Engineer: The target is a nucleotidyltransferase domain-containing protein from Bacillota: MYLDMCKLITKRIKNRNIHIADIKEDYIDNIISSADLCDQINRIILFGSAAEDRCTEQSDIDIAVFGSQTKSRMYASKGYKAFIQAVVSYGGAQDYDILYFDDRKTYSGGIMSDIQKGEVLYSRG

The starting design is a 69-residue minibinder: MAKSIRDEFDDILDENDDEEALQQLRKLRRRLKAEGEQSEAFQEFEDLFAAFRRHMKITRLRLRRRRRQ

The predicted pose of the binder on its target:
Amino acid sequence: MYLDMCKLITKRIKNRNIHIADIKEDYIDNIISSADLCDQINRIILFGSAAEDRCTEQSDIDIAVFGSQTKSRMYASKGYKAFIQAVVSYGGAQDYDILYFDDRKTYSGGIMSDIQKGEVLYSRG
Amino acid sequence: MAKSIRDEFDDILDENDDEEALQQLRKLRRRLKAEGEQSEAFQEFEDLFAAFRRHMKITRLRLRRRRRQ
Repeated sequence: MYLDMCKLITKRIKNRNIHIADIKEDYIDNIISSADLCDQINRIILFGSAAEDRCTEQSDIDIAVFGSQTKSRMYASKGYKAFIQAVVSYGGAQDYDILYFDDRKTYSGGIMSDIQKGEVLYSRG
Repeated sequence: MAKSIRDEFDDILDENDDEEALQQLRKLRRRLKAEGEQSEAFQEFEDLFAAFRRHMKITRLRLRRRRRQ
């Protein structure tokens, strides 16, 4: 009965348009609103299927979080824990793949190529 | 000069995927435990490791191997 195909929709964030899977919009809105729980988050980038026309209800939401702390400090911080909990607890059964990067370091490899093609959901300042 | 435990921990996280990082951190833990369970280094490591494991549990991380293909 249910059509299993997602549609890409245009969502306006500040001054730019991004393209996201319609079936993931509410979860993505929650990610954006939750970002302020952690003062050390600088940017959040959506990549993978939720930024493409191949997303299904079963698809993970892939995000890359760039912040001003090393991984060990960020993983221990109360703000980042609050952010992660707010994201992963929203809506029940939605699965996420959340990657964190220290914005002061340079990373390379195939995953960084995928992230660079993604949609910026959140940018501090 | 000597690298701090936090720096060594972060190097492991930055240089490895999650599965390999966990393996490397378990090796580091065994070494530090053998050097002294009451040492400040082991205590600091335990705090860092607990935070990392909580993060992995909360995020429902999947093992990623695609970067090695």

Where does it sit?

Analyst: Binder helix 1 lies against target T70, K71, S72, R73 and Y75, and reaches K105 and Y107 in a loop. Helix 3 runs along target Y75, A76, K81 and I84. The site mixes positive charges with hydroxyl groups and nonpolar surface. All structures and binding changes here are computed predictions, not observations.

Engineer: Each round edits the incumbent, the best binder so far. First is A51V in helix 3, where alanine rests on target A76. Is it predicted to enhance binding?

Analyst: No, predicted binding is about the same, so alanine stays. Valine adds target Y75, but the pose shifts and binder D10 loses hydrogen bonds while D18 gains contacts. These changes may cancel.

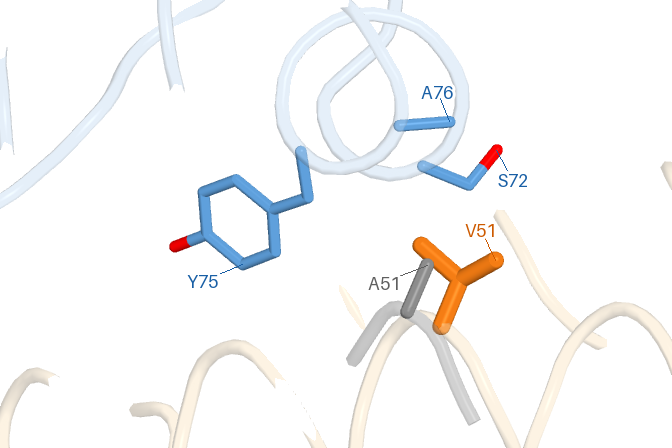
A51V near target S72, Y75 and A76, with the old side chain gray, the new one orange and target residues blue. In every panel, a dashed line is a polar contact in that particular model; a bond that most other predictions lack is treated as absent in the text.

Engineer: Binder I58, in helix 3, touches target I84. Does I58M show enhanced predicted affinity?

Analyst: Yes, enhanced, and it becomes the incumbent. Methionine keeps target I84 and adds K81 and Q85. Its longer, flexible chain probably covers more of that helix than branched isoleucine can.

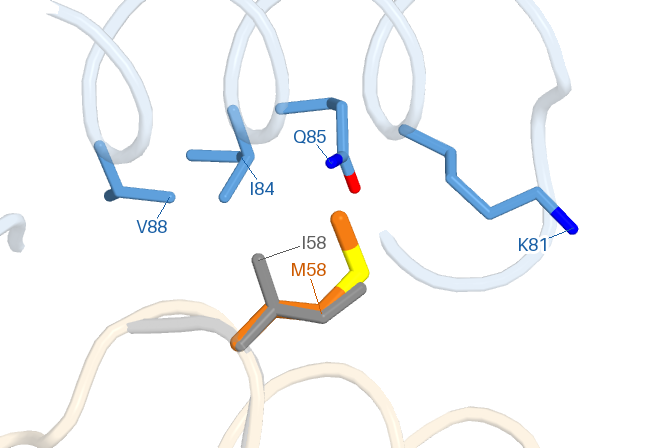
I58M with target K81, I84, Q85 and V88.

Engineer: L61, in the binder's tail loop, grazes target D97 and I98. How should L61M rank?

Analyst: Level with the incumbent in predicted binding, so it is not kept. Methionine finds no lasting contact, and there was apparently little to lose.

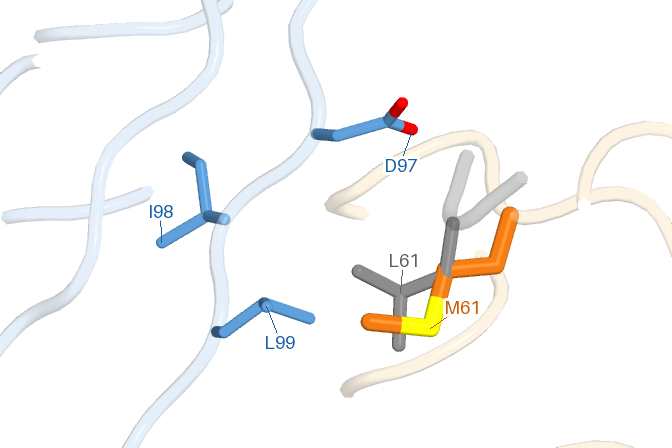
L61M with target D97, I98 and L99.

Engineer: Tail residue R64 has no regular partner on the target. Is R64Y expected to enhance binding?

Analyst: No, modelled binding is essentially unaltered, and arginine stays. Tyrosine does not engage the target either.

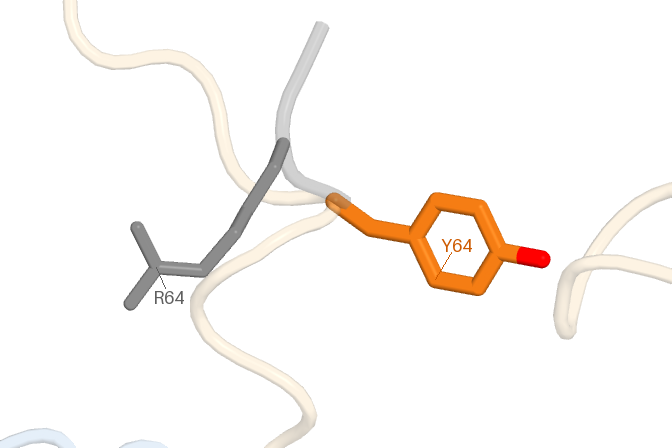
R64Y, with the old binder laid onto the new pose and no target residue close enough to draw.

Engineer: Binder F9, in helix 1, now only brushes target S72. Does F9L show enhanced computed affinity?

Analyst: No, diminished, so phenylalanine stays. Leucine actually sits more firmly against S72, so the contacts don't explain the loss. The ring might support the binder's own fold.

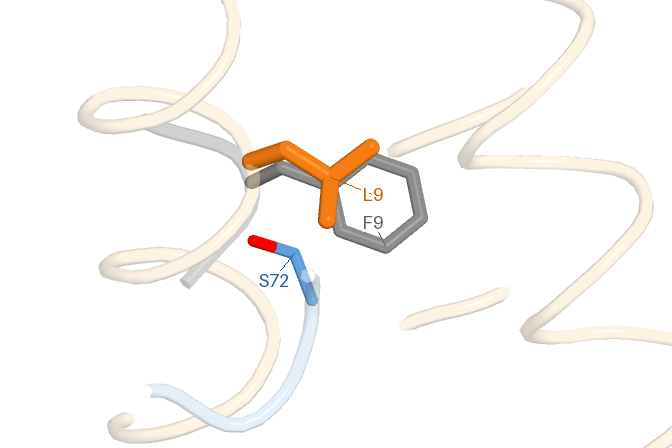
F9L beside target S72.

Engineer: Next is D14E+M58Q+R60L+R68P. Binder D14, in helix 1, forms salt bridges with target K71 and K105 and a hydrogen bond with Y107. M58 covers target K81, I84 and Q85. In the tail, R60 skims target D95, and R68 skims G110 and I111. How does this rank?

Analyst: Far below the incumbent in predicted binding, and it is dropped. E14 loses the salt bridge to target K105, Q58 retains only I84, and binder L13 loses its backbone hydrogen bond to K71. L60 grazes target Y96, and P68 is free. The losses in the helices are plausible causes, but no edit is isolated.

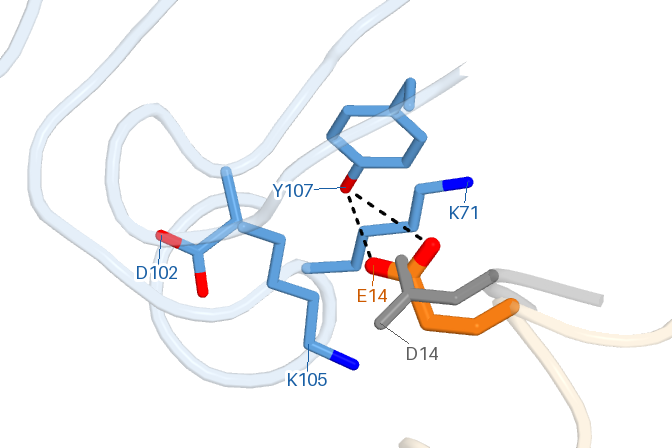
D14E with target K71, D102, K105 and Y107.

Engineer: Tail residue R67 makes no lasting target contact. Does R67H enhance modelled binding?

Analyst: No, it is about unchanged, and the incumbent stands. Histidine is just as unengaged, which probably explains the tie.

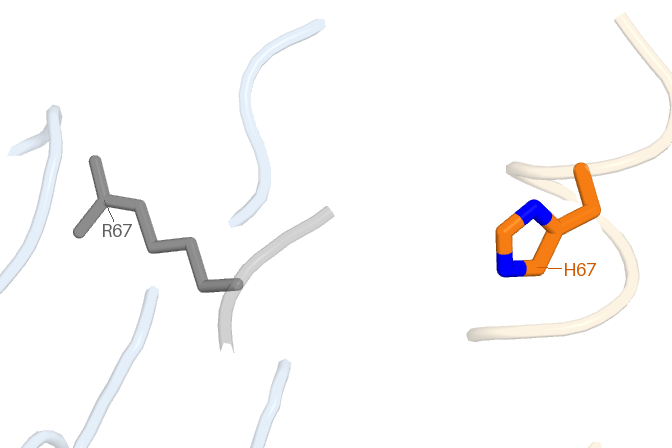
R67H, with the old binder overlaid on the new pose and no target residue within drawing range.

Engineer: D14Q+R60Y+R68F+Q69H replaces the aspartate that holds target K71, K105 and Y107, the tail arginines grazing target D95, G110 and I111, and the free terminal Q69. Is predicted affinity enhanced?

Analyst: No, greatly diminished, so none is kept. The pose shifts, Q14 merely brushes target Y107, and the edited tail residues have no partners. Neutral glutamine cannot form salt bridges with the lysines, a likely cause, though the other edits may contribute.

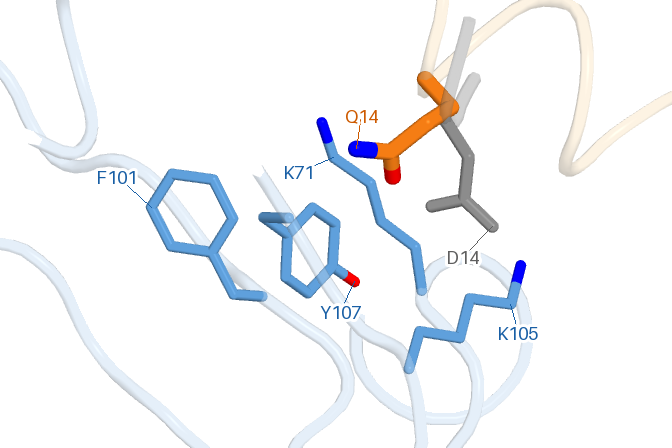
D14Q with target K71, F101, K105 and Y107.

Engineer: In binder helix 3, L48 grazes target S72, A51 meets A76, and T59 lies against I84 and I98. Tail R64 is free. Where does L48Q+A51S+T59Y+R64Y rank?

Analyst: Far below the incumbent in computed binding, and it is discarded. Q48 leaves target S72, S51 trades A76 for a faint touch on K81, Y59 keeps the same partners, and Y64 stays free. Binder R6 and D10 also lose hydrogen bonds, despite gains nearby. Polar groups at 48 and 51 or bulk at 59 may seat the helix poorly, but their effects can't be separated.

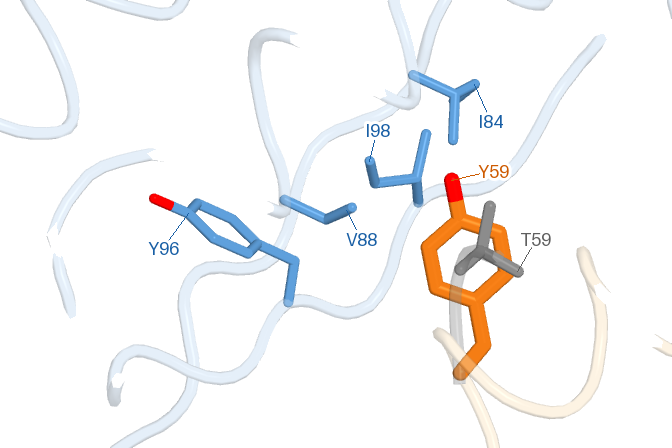
T59Y with target I84, V88, Y96 and I98.

Engineer: Binder R54, in helix 3, sits near the similarly charged target K81. Is R54W predicted to enhance binding?

Analyst: Yes, it enhances predicted binding and joins I58M in the incumbent. Tryptophan lies against target K81 and I84. In the shifted pose, binder H55 hydrogen-bonds to target Y80 and A51 reaches Y75, though M58 leaves K81. Replacing charge repulsion with a broad nonpolar surface probably helps.

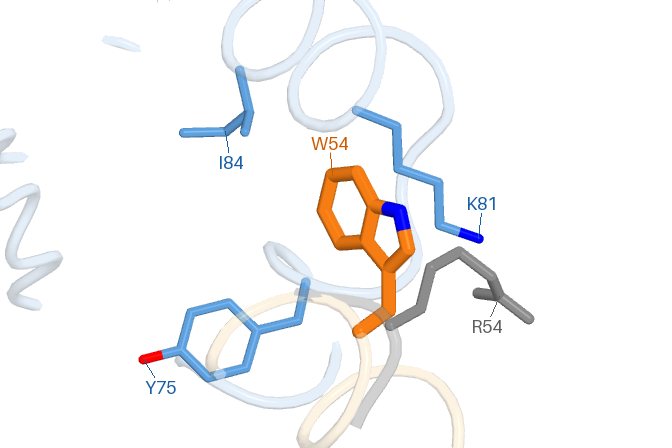
R54W with target Y75, K81 and I84.

Engineer: Binder F52, also in helix 3, leans on target Y75. Does F52H show enhanced modelled affinity?

Analyst: No, diminished, so F52 remains. Histidine hardly reaches Y75, suggesting that a smaller, more polar ring is a poorer partner for the tyrosine.

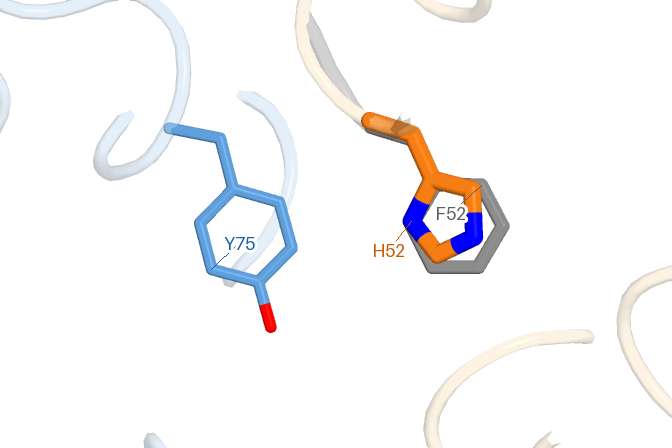
F52H beside target Y75.

Engineer: L22, in binder helix 2, has no consistent target contact. How should L22F rank?

Analyst: Level in predicted binding, and leucine stays. The pose moves, but phenylalanine also remains outside the interface.

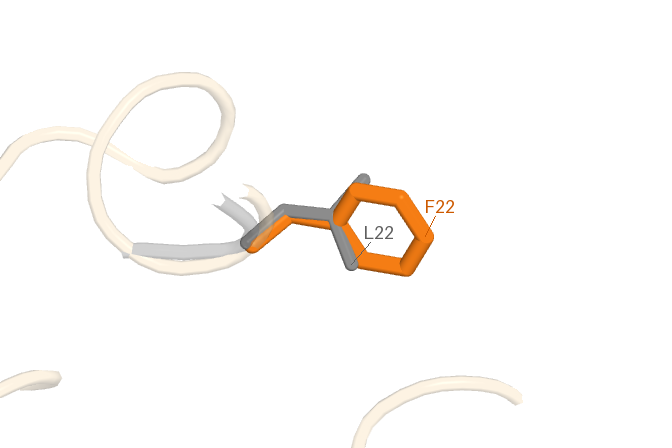
L22F, with no target residue near enough to draw.

Engineer: Binder D10, in helix 1, hydrogen-bonds to target T70 and S72, including the S72 backbone. Does D10R enhance computed binding?

Analyst: No, it reduces it sharply and is dropped. Arginine still touches S72 but loses those hydrogen bonds and sits near target R73. The pose shifts, and binder D14 loses its salt bridge to K71. This spot probably needs a hydrogen-bond acceptor and repels added positive charge.

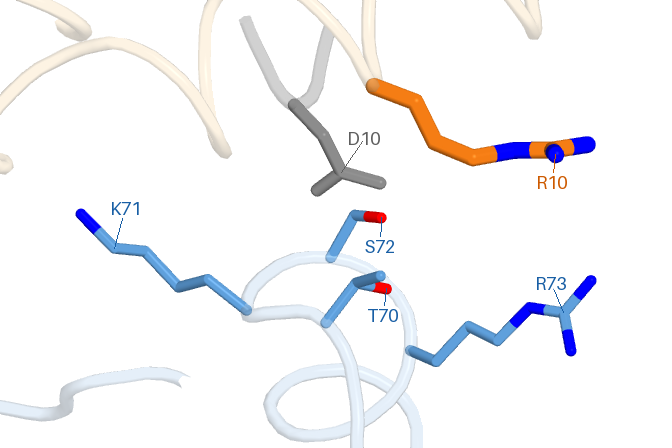
D10R with target T70, K71, S72 and R73.

Engineer: Now D14G+R62K+R67Q+R68F. Binder D14 holds target K71, K105 and Y107. In the tail, R62 skims target D97 and I98, R67 is free, and R68 now forms a salt bridge with target D60. Is expected affinity enhanced?

Analyst: No, greatly diminished, and the incumbent stands. The pose shifts, G14, Q67 and F68 have no stable contacts, and K62 only grazes target D60. Losing the salt bridges at 14 and 68 could each matter, and glycine may also loosen helix 1.

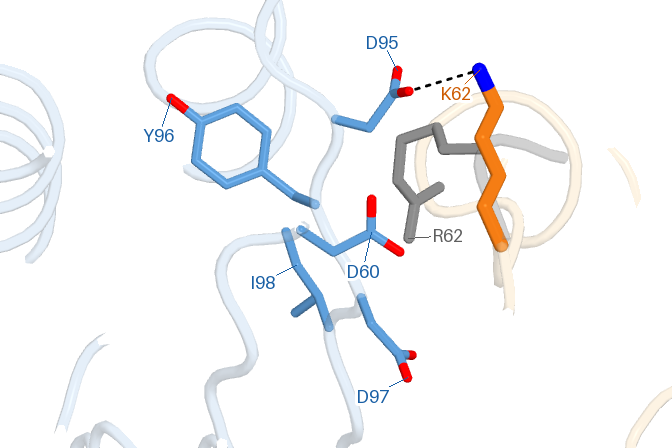
R62K with target D60, D95, Y96, D97 and I98.

Engineer: In binder helix 1, R6 hydrogen-bonds to target S72 and lies against positive R73. L13 rests on target K71 and Y75, with a backbone hydrogen bond to K71. Tail R62 brushes target D97 and I98, and L63 is free. How does R6L+L13F+R62I+L63H rank?

Analyst: Below the incumbent in predicted binding, so it is set aside. L6 still touches target R73 and F13 covers K71, S72 and Y75, but their hydrogen bonds are gone. I62 and H63 are unengaged. In the shifted pose, binder D14 loses its bonds to target K71 and Y107. Added packing seemingly fails to repay the lost polar contacts, though no single edit can be blamed.

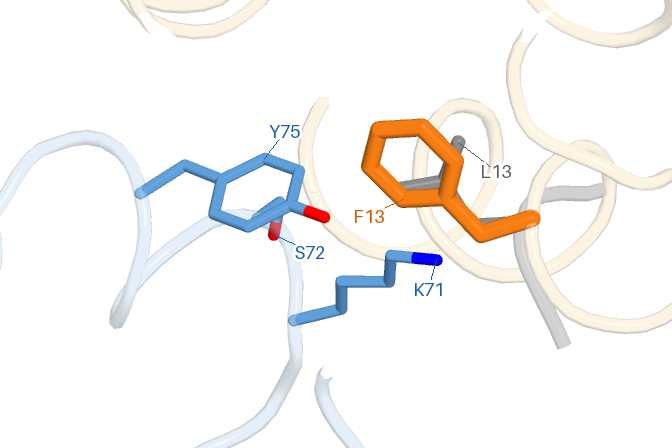
L13F with target K71, S72 and Y75.

Engineer: L13M alone changes that same leucine on target K71 and Y75. Is it predicted to enhance binding?

Analyst: No, predicted binding falls, and leucine stays. Methionine keeps those neighbors but loses the backbone hydrogen bond. The pose shifts, and binder D10 loses hydrogen bonds to target T70 and the S72 backbone. Leucine's shape may position helix 1 for these bonds.

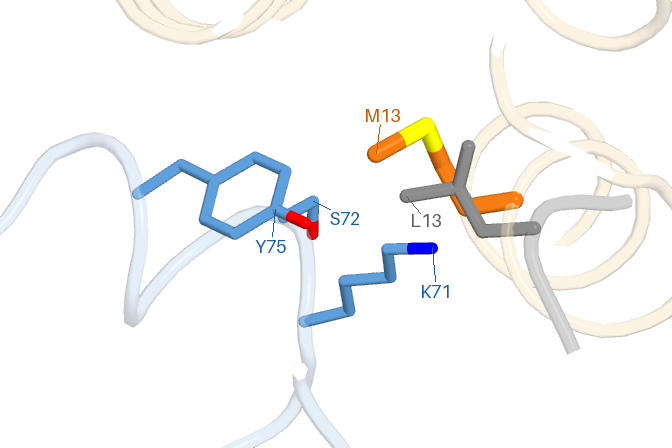
L13M with target K71, S72 and Y75.

Engineer: Next is D18Q+L48M+A51D+L63R. Binder D18, in helix 2, and tail L63 lack regular partners. L48 grazes target S72, and A51 touches Y75 and A76. Is computed affinity enhanced?

Analyst: Yes, enhanced, and all four edits enter the incumbent. D51 keeps target Y75 and A76 and adds a salt bridge to K81. M48 settles against target S72, Q18 brushes I98 and L99, and R63 is free. The pose shifts, bringing binder H55 onto target I84. The salt bridge is an appealing explanation, since neither valine nor serine at 51 could supply it, but the credit belongs to the group.

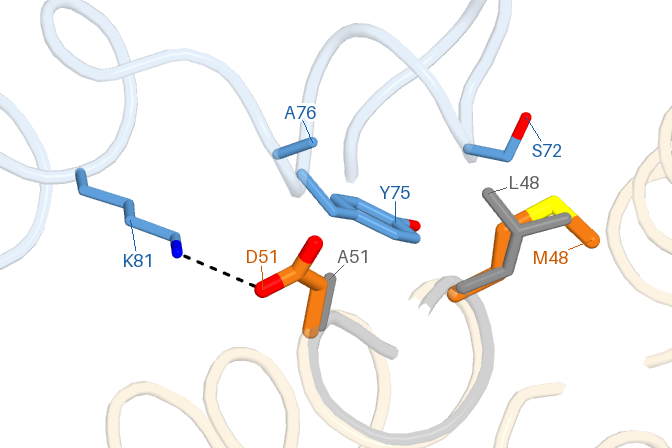
A51D and L48M with target S72, Y75, A76 and K81.

Engineer: G36 lies in a binder loop with no settled target contact. Where does G36D rank?

Analyst: Level in modelled binding, so glycine stays. Aspartate finds no partner, suggesting that negative charge needs specific placement to help.

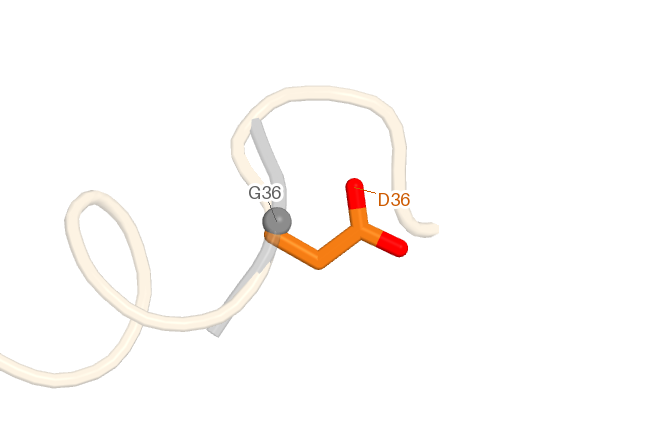
G36D, with no target residue close enough to show.

Engineer: L13K replaces the leucine that rests on target K71 and Y75 and has a backbone hydrogen bond to K71. Does it enhance predicted binding?

Analyst: No, it greatly reduces it, and leucine stays. Lysine makes no lasting contact, the pose shifts, and binder D14 loses its bonds to target K105 and Y107. A positive charge probably fits poorly in a nonpolar contact beside K71.

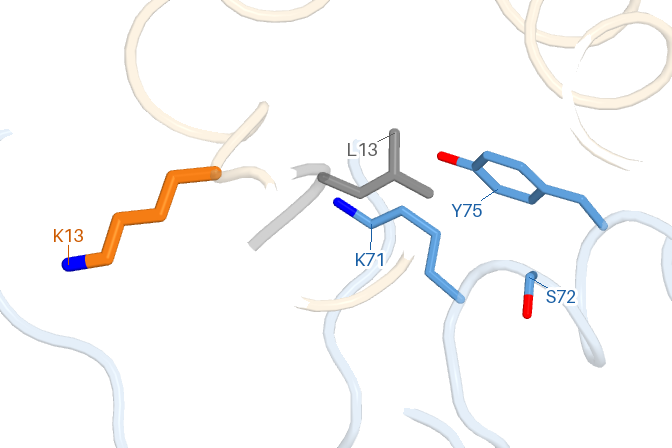
L13K with target K71, S72 and Y75.

Engineer: Which design is best overall?

Analyst: The one carrying D18Q+L48M+A51D+R54W+I58M+L63R. It is predicted to bind far better than the start, and its interface is modelled with confidence: MAKSIRDEFDDILDENDQEEALQQLRKLRRRLKAEGEQSEAFQEFEDMFADFRWHMKMTRLRRRRRRRQ

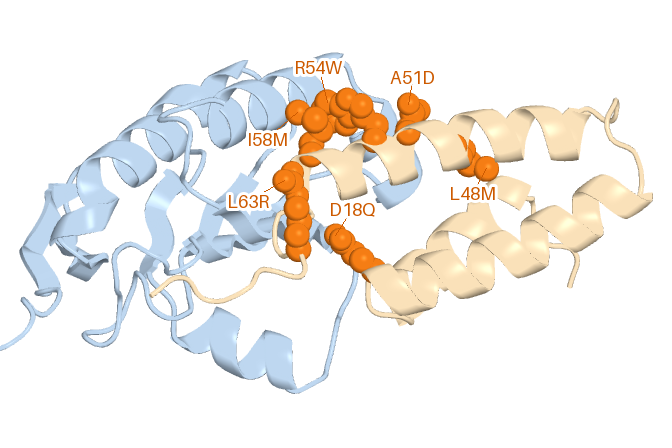
The whole final complex, with the target pale blue, the binder pale orange and side chains that differ from the start as orange spheres.

Engineer: What does this target want from a binder?

Analyst: On helix 1, the predictions favor short acidic side chains around a leucine: D10 for target T70 and S72, D14 for K71, K105 and Y107, and L13 against K71 and Y75. Phenylalanine is preferred to leucine at 9. Every variant replacing D14 fares far worse, although each carries other edits.

On helix 3, they favor large nonpolar side chains: F52 on target Y75, W54 on K81 and I84, and M58 on I84 and Q85. Binder H55 adds a hydrogen bond to target Y80, and T59 meets I84 and I98. An acid at 51 facing target K81 and methionine at 48 are supported only as part of a group.

They disfavor positive charge at binder 10, 13 and 54, a smaller polar ring at 52, and even methionine in place of L13. Single edits with little or no target contact leave predicted binding about where it was.